The starting design was a 72-residue minibinder that lay with its second helix against a bacterial MmcQ-like protein.

Target sequence: MLQQEIEDYLDLFPEAESGYPFGPEARVYKVLGKMFALLAIHRGELSMTVKGTPADNELLVSQFKGIIPGYHMNKQHWVTVSLESDVNDGMIRDLAAQSYKLVVSTLPKAQQKRLQLLGA

Starting binder sequence: SIEDYSASDLMKMDEAEVGWFVNMLLDQAESRRERRRIIRVFRKWARELAAQGSPKAAALVKVILRVIKKWQ

A model of the two together, with the target as the first chain:
């Protein structure tokens, strides 16, 4: 998956905002102040770090060469997905959407309801 | 570099973001001496955050201390 393609997709999530809090090496995507995705080069490959359940993450890491426990993150709740390996574009998009949904579920209920009205 | 940041900058981040930041700076350290220096700075910031007494500051302290422990 190309960098512009994943950036365009991440920008479509309701209330998604991004920036470079650590300089140009990592682009952080947040919803209402909470990170749901991070784009960076890891070992020469464009990679996306996203939140998942510990059970799903364990399976993903076991099934895909291009998925590792979250680089620089909590290893149970985050995975790092290479966009240049064995994970197809549809799955990359699904993992980003699942991360957004999980992160939204941790927000106060009023904020969750607001995001639902905006299409989350 | 760590000199471009402060404890107040961490208060603008969420817990996941702070975890990534601490790991990134420690992994990018050029030497064992530089890594120890970065750990000392994060411990100083953790003490400053703990003194604030807010729930967010307390959560960030826990993240910082948990991450730096893995590097020792």
């Amino acid at each position: 998956m190309l960098q512009q393609e994943i950036e365009d997709y991440l920008d479509l999530f309701p209330e998604a905002e991004s920036g470079y809090p650590f300089g140009p090496e990592a682009r952080v995507y947040k919803v209402l102040g909470k990170m749901f995705a991070l784009l960076a080069i890891h070992r020469g490959e464009l990679s996306m770090t996203v939140k998942g359940t510990p059970a799903d993450n364990e399976l993903l890491v076991s099934q895909f060469k291009g998925i590792i426990p979250g680089y620089h993150m909590n290893k149970q709740h985050w995975v790092t997905v290479s966009l240049e390996s064995d994970v197809n574009d549809g799955m990359i998009r699904d993992l980003a959407a699942q991360s957004y949904k999980l992160v939204v579920s941790t927000l106060p209920k009023a904020q969750q309801k607001r995001l639902q009205l905006l299409g989350a | 570099s760590i000199e471009d940041y402060s404890a107040s900058d961490l208060m603008k981040m969420d817990e996941a973001e702070v975890g990534w930041f601490v790991n990134m700076l420690l992994d990018q350290a050029e030497s064992r001496r530089e890594r120890r220096r970065i750990i000392r700075v994060f411990r100083k910031w953790a003490r400053e955050l703990a003194a604030q007494g807010s729930p967010k500051a307390a959560a960030l302290v826990k993240v910082i201390l948990r991450v730096i422990k893995k590097w020792q």

All structures and mutation effects described here were predicted by computation, not measured.

The binder's Met13, Glu17, Trp20, Phe21 and Met24 gathered around Phe22 in a target loop, while its Trp20, Asn23, Met24 and Asp27 met His72 in another. Binder Glu17 also formed a salt bridge with Lys30 on a target strand. Each step mutated the best binder so far, called the reference, and was judged against it.

## Step 1: Position 23

With asparagine 23 to leucine, the binder's predicted hold was weaker. Asn23 had hydrogen-bonded to the backbone of target His72, which a leucine side chain cannot do. That may explain the loss, though the variant had no reliable pose.

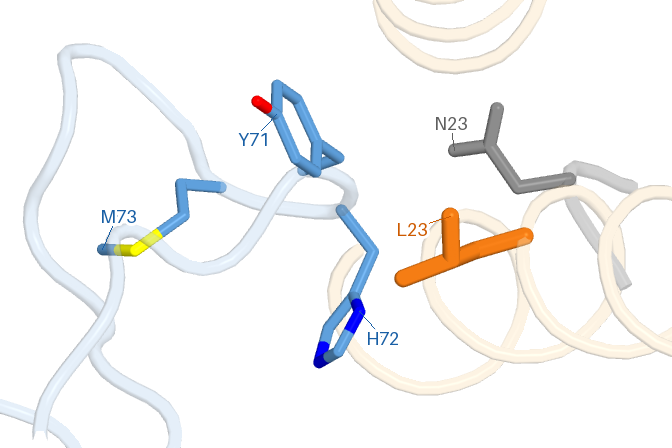
Asparagine 23 to leucine near target His72, with the old side chain gray, the new orange and target residues blue. Throughout, dashed lines are the polar contacts of just the one model drawn; the description keeps to bonds found in a majority of the models.

## Step 2: Positions 14, 16, 21, 27

For aspartate 14 to methionine, alanine 16 to valine, phenylalanine 21 to valine and aspartate 27 to glutamate, the prediction was a large loss of affinity. The original residues had touched target Lys34, Met35, Trp78, Phe22, Tyr71 and His72. With the new pose uncertain, no single mutation could be blamed.

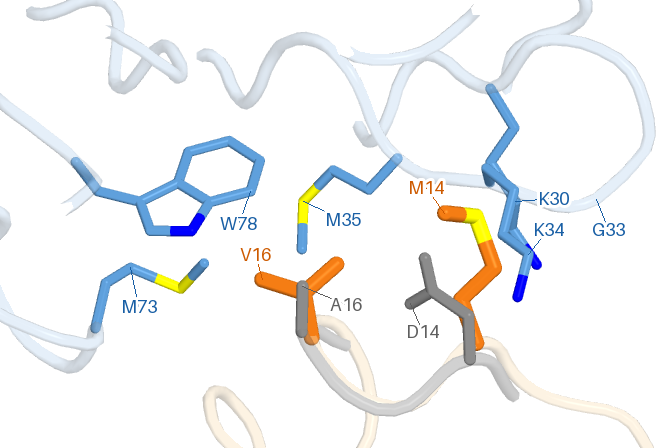
Alanine 16 to valine and aspartate 14 to methionine, laid onto the reference pose near target Lys34, Met35 and Trp78.

## Step 3: Position 20

Tryptophan 20 to tyrosine was a large gain for predicted binding and became the reference. Tyr20 kept the packing against target Phe22, Leu38, His72 and Met73, giving up only Ala26. The smaller aromatic ring probably fitted this largely hydrophobic patch more comfortably.

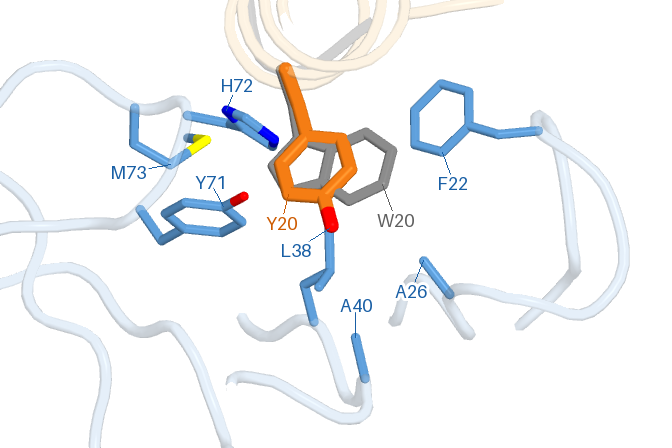
Tryptophan 20 to tyrosine among target Phe22, Ala26, Leu38, His72 and Met73.

## Step 4: Positions 14, 17, 20, 23

With aspartate 14 to glutamate, glutamate 17 to aspartate, tyrosine 20 to histidine and asparagine 23 to serine, the modelled hold was far weaker. No dependable pose emerged. The shorter Asp17 may have struggled to reach target Lys30, but the central tyrosine was gone too.

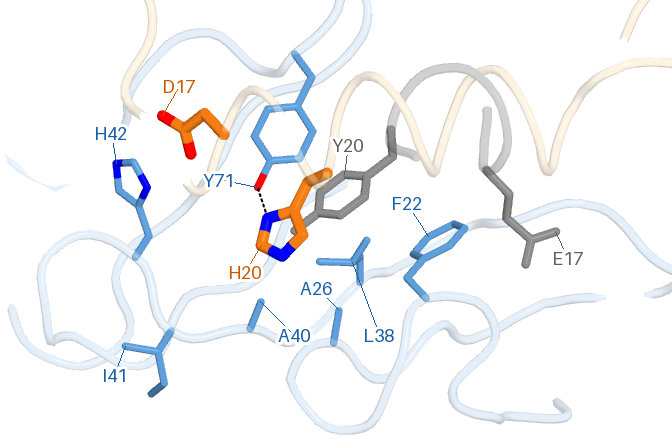
Tyrosine 20 to histidine and glutamate 17 to aspartate, with target Phe22 and Leu38.

## Step 5: Positions 14, 20, 23, 27

Aspartate 14 to glutamine, tyrosine 20 to asparagine, asparagine 23 to tyrosine and aspartate 27 to glutamine sharply lowered predicted affinity. The binder could not be placed confidently, perhaps because the central ring was replaced along with residues hydrogen-bonded to target Met35, His72 and Tyr71.

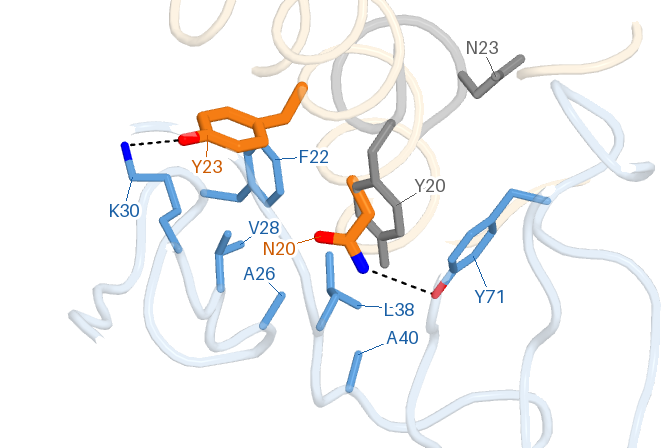
Tyrosine 20 to asparagine and asparagine 23 to tyrosine, with target Phe22, Leu38 and Tyr71.

## Step 6: Position 17

Glutamate 17 to threonine was a large loss for computed binding. Glu17 had packed against target Phe22, Val28, Lys30 and Met35, pairing its charge with the lysine. Thr17 kept only Phe22, suggesting that reach and negative charge mattered here.

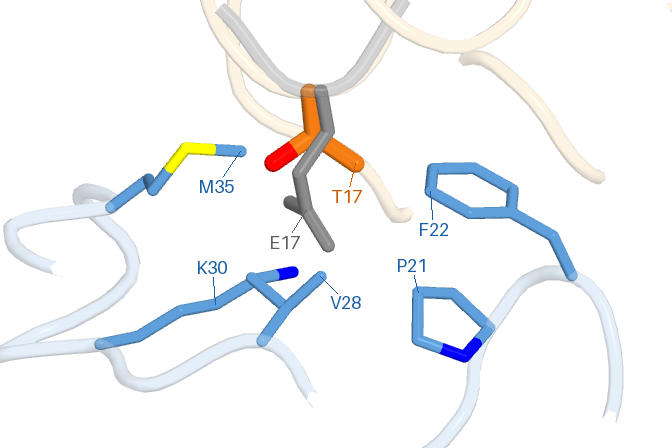
Glutamate 17 to threonine, with target Phe22, Val28, Lys30 and Met35.

## Step 7: Position 20

In the tyrosine 20 to histidine variant, the predicted hold was far weaker, and the pose uncertain. Histidine's smaller, more polar ring probably suited target Phe22, Leu38 and Met73 poorly, so aromaticity alone seemed insufficient.

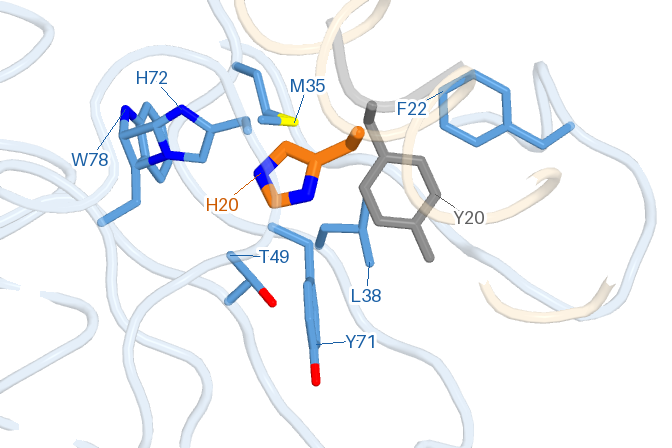
Tyrosine 20 to histidine, with target Phe22, Leu38 and His72.

## Step 8: Positions 27, 28, 35, 42

For aspartate 27 to histidine, glutamine 28 to glycine, arginine 35 to lysine and phenylalanine 42 to leucine, predicted affinity fell steeply. His27 preserved the contacts with target Tyr71 and His72, but Gly28 lost a hydrogen bond to target Glu25. Glycine may also have loosened the helix, and positions 35 and 42, lacking stable target contacts, could have affected the fold.

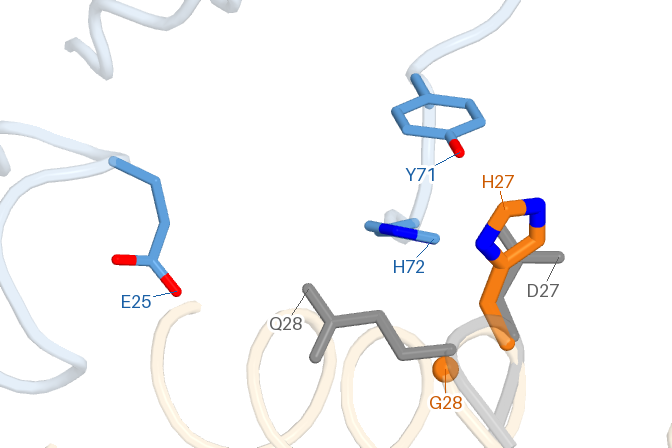
Aspartate 27 to histidine and glutamine 28 to glycine, with target Glu25, Tyr71 and His72.

## Step 9: Positions 20, 25, 45, 57

Tyrosine 20 to alanine, leucine 25 to lysine, tryptophan 45 to phenylalanine and alanine 57 to glycine were a loss for predicted binding. Ala20 reached only target Phe22, and Lys25 grazed target Phe22 and Glu25. New contacts elsewhere, including a hydrogen bond from binder Asp27 to target His72, apparently did not compensate.

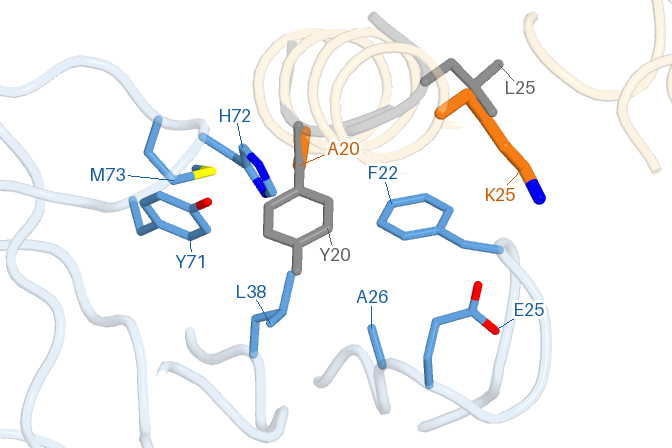
Tyrosine 20 to alanine and leucine 25 to lysine, with target Phe22, Glu25 and Leu38.

## Step 10: Positions 13, 14, 17, 21

With methionine 13 to leucine, aspartate 14 to phenylalanine, glutamate 17 to glutamine and phenylalanine 21 to tyrosine, the computed hold was much weaker. Removing negative charges beside target Lys30 and Lys34 was a plausible cause, without a trustworthy pose to confirm it.

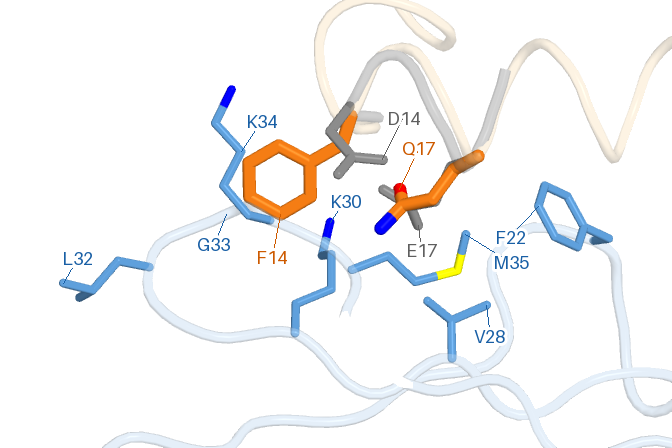
Glutamate 17 to glutamine and aspartate 14 to phenylalanine, laid onto the reference pose near target Lys30 and Lys34.

## Step 11: Positions 20, 23, 28, 54

Tyrosine 20 to alanine, asparagine 23 to aspartate, glutamine 28 to alanine and serine 54 to threonine brought a large predicted loss of affinity. The pose was unresolved, but losing both the central ring and the amide bonded to target Glu25 may have contributed.

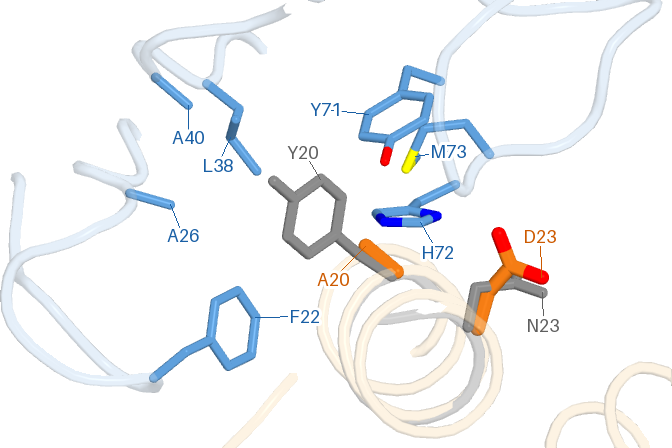
Tyrosine 20 to alanine and asparagine 23 to aspartate, laid onto the reference pose near target Phe22 and His72.

## Step 12: Positions 19, 20, 23, 57

Glycine 19 to histidine, tyrosine 20 to alanine, asparagine 23 to aspartate and alanine 57 to glycine were a loss for modelled binding. His19 gained packing against target Met73 and Asn74, and Asp23 hydrogen-bonded to target His72, but Ala20 again kept only target Phe22. Binder Lys70 also approached target Lys75, possibly adding repulsion.

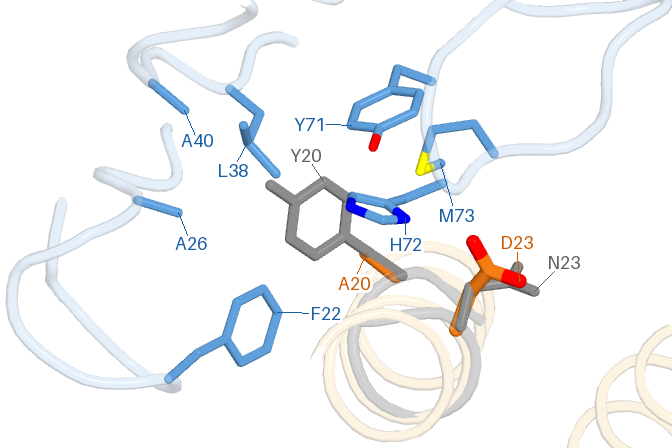
Tyrosine 20 to alanine and asparagine 23 to aspartate, with target Phe22, His72 and Met73.

## Step 13: Position 13

With methionine 13 to tryptophan, the predicted hold was about the same, and the reference stood. The larger side chain touched target Pro21 as well as Phe22, so this binder loop seemed to accept bulk without benefiting from it.

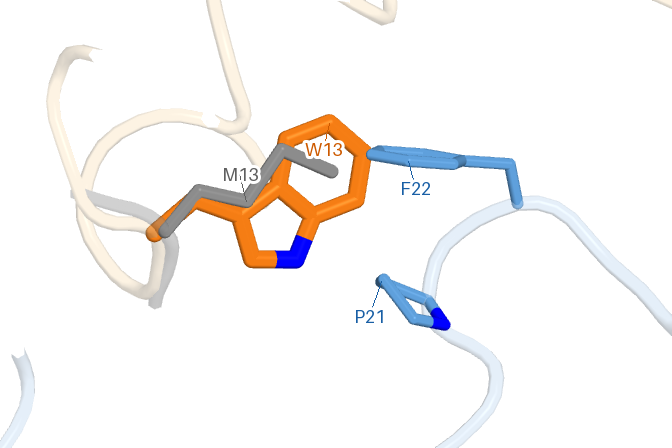
Methionine 13 to tryptophan beside target Pro21 and Phe22.

## Step 14: Positions 5, 23, 27, 28

For tyrosine 5 to tryptophan, asparagine 23 to isoleucine, aspartate 27 to glutamine and glutamine 28 to histidine, computed affinity dropped greatly. The original residues had hydrogen-bonded to target Phe22, His72, Tyr71 and Glu25, respectively. Disturbing them together may explain why no convincing pose remained.

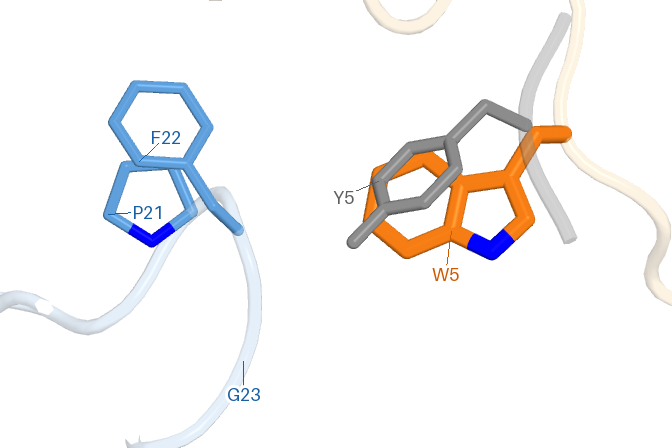
Tyrosine 5 to tryptophan, laid onto the reference pose near target Pro21, Phe22 and Gly23.

## Step 15: Position 23

Asparagine 23 to aspartate was roughly neutral for predicted binding and left the reference unchanged. Asp23 still packed against target His72 and hydrogen-bonded to it, though no longer to its backbone. Unlike leucine, a small polar replacement seemed acceptable.

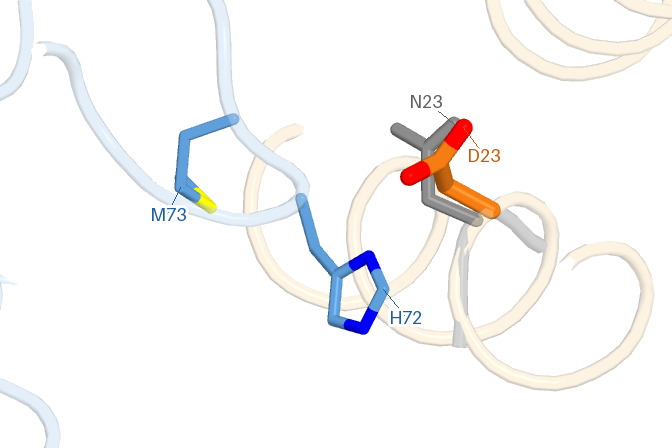
Asparagine 23 to aspartate beside target His72 and Met73.

## Step 16: Positions 20, 25, 68, 71

With tyrosine 20 to leucine, leucine 25 to glutamine, isoleucine 68 to valine and tryptophan 71 to tyrosine, the expected hold was far weaker. Leu20 retained the tyrosine's partners, but binder Glu17 lost packing against target Val28 and Lys30, and binder Asp27 lost its bond to target Tyr71. Binder Lys70 also neared target Lys75. Together, the mutations may have shifted how the helices sat.

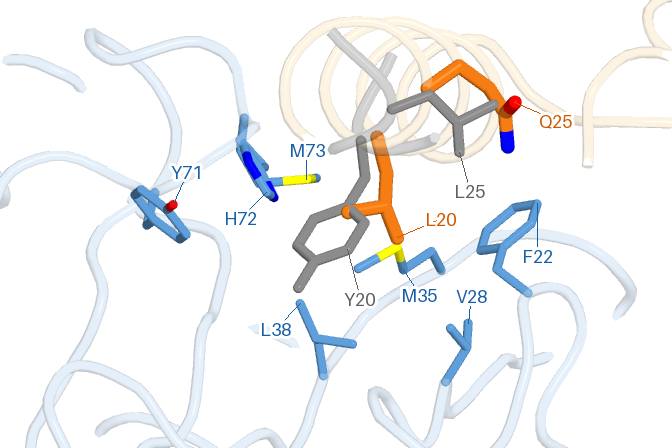
Tyrosine 20 to leucine and leucine 25 to glutamine, with target Phe22, Leu38 and His72.

## Step 17: Positions 13, 20, 23, 27

Methionine 13 to glutamine, tyrosine 20 to serine, asparagine 23 to serine and aspartate 27 to glutamate gave a large predicted loss of affinity. Placement was unreliable, but polar replacements at 13 and 20 probably stripped hydrophobic cover from target Phe22.

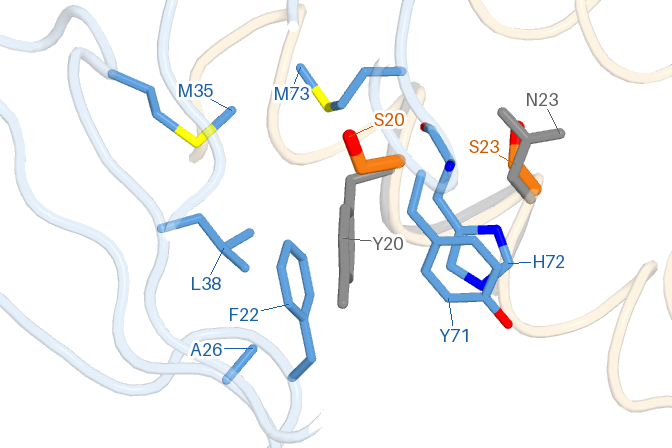
Tyrosine 20 to serine and asparagine 23 to serine, laid onto the reference pose near target Phe22 and His72.

## Step 18: Position 16

Alanine 16 to threonine was a loss for computed binding. Thr16 kept alanine's packing against target Met35 and Trp78 and added Met73. Its branched, polar side chain may have crowded this hydrophobic spot or suited the helix less well.

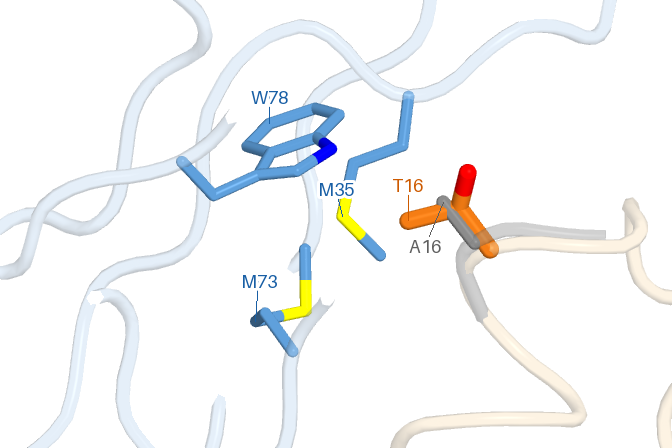
Alanine 16 to threonine beside target Met35, Met73 and Trp78.

## Step 19: Positions 19, 23, 27, 50

With glycine 19 to asparagine, asparagine 23 to aspartate, aspartate 27 to histidine and alanine 50 to glutamate, the predicted hold was stronger, and this variant became the reference. Where Gly19 had only brushed target His72, Asn19 hydrogen-bonded to its backbone. Asp23 and His27 maintained hydrogen bonds to target His72 and Tyr71, respectively, while Glu50 made no lasting target contact. The added bond was a plausible contributor, but Asn19 was never tested alone.

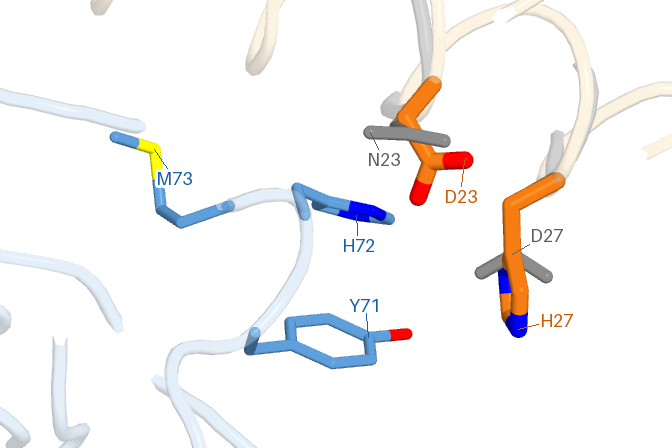
Aspartate 27 to histidine and asparagine 23 to aspartate, with target Tyr71, His72 and Met73.

## What the predictions favored

The best design combined Tyr20 from step 3 with Asn19, Asp23, His27 and Glu50 from step 19. It had a confidently modelled interface and was predicted to bind far better than the start.

Final binder sequence: SIEDYSASDLMKMDEAEVNYFVDMLLHQAESRRERRRIIRVFRKWARELEAQGSPKAAALVKVILRVIKKWQ

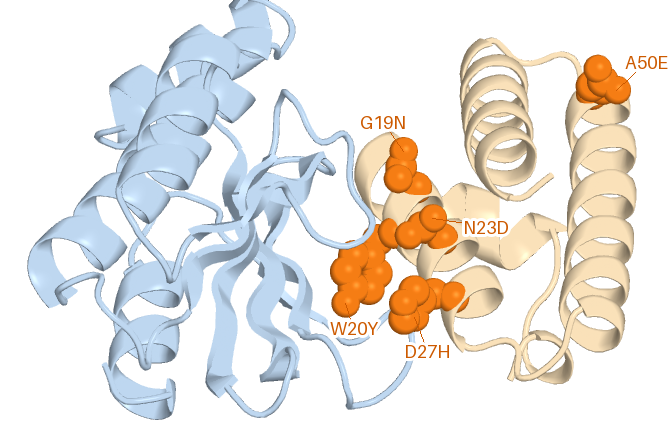
The final complex, with the target pale blue, the binder pale orange and side chains that differ from the start as orange spheres.

The predictions favored a binder helix spanning target Phe22 and His72, anchored by tyrosine at binder position 20 and a long, acidic glutamate at 17 reaching target Lys30. Around these, they favored hydrophobic residues at 13, 21 and 24 against target Phe22, a small alanine at 16, and hydrogen-bonding side chains at 19, 23 and 27 facing target Tyr71 and His72. Binder Tyr5, Asp14 and Gln28 seemed worth keeping, although they were only mutated in combinations.

The predictions argued against tryptophan or histidine at 20, threonine at 16 or 17, and leucine at 23, and every combination with a non-aromatic residue at 20 also fared worse. How well a side chain fitted its site appeared to matter more than how much of the target it touched.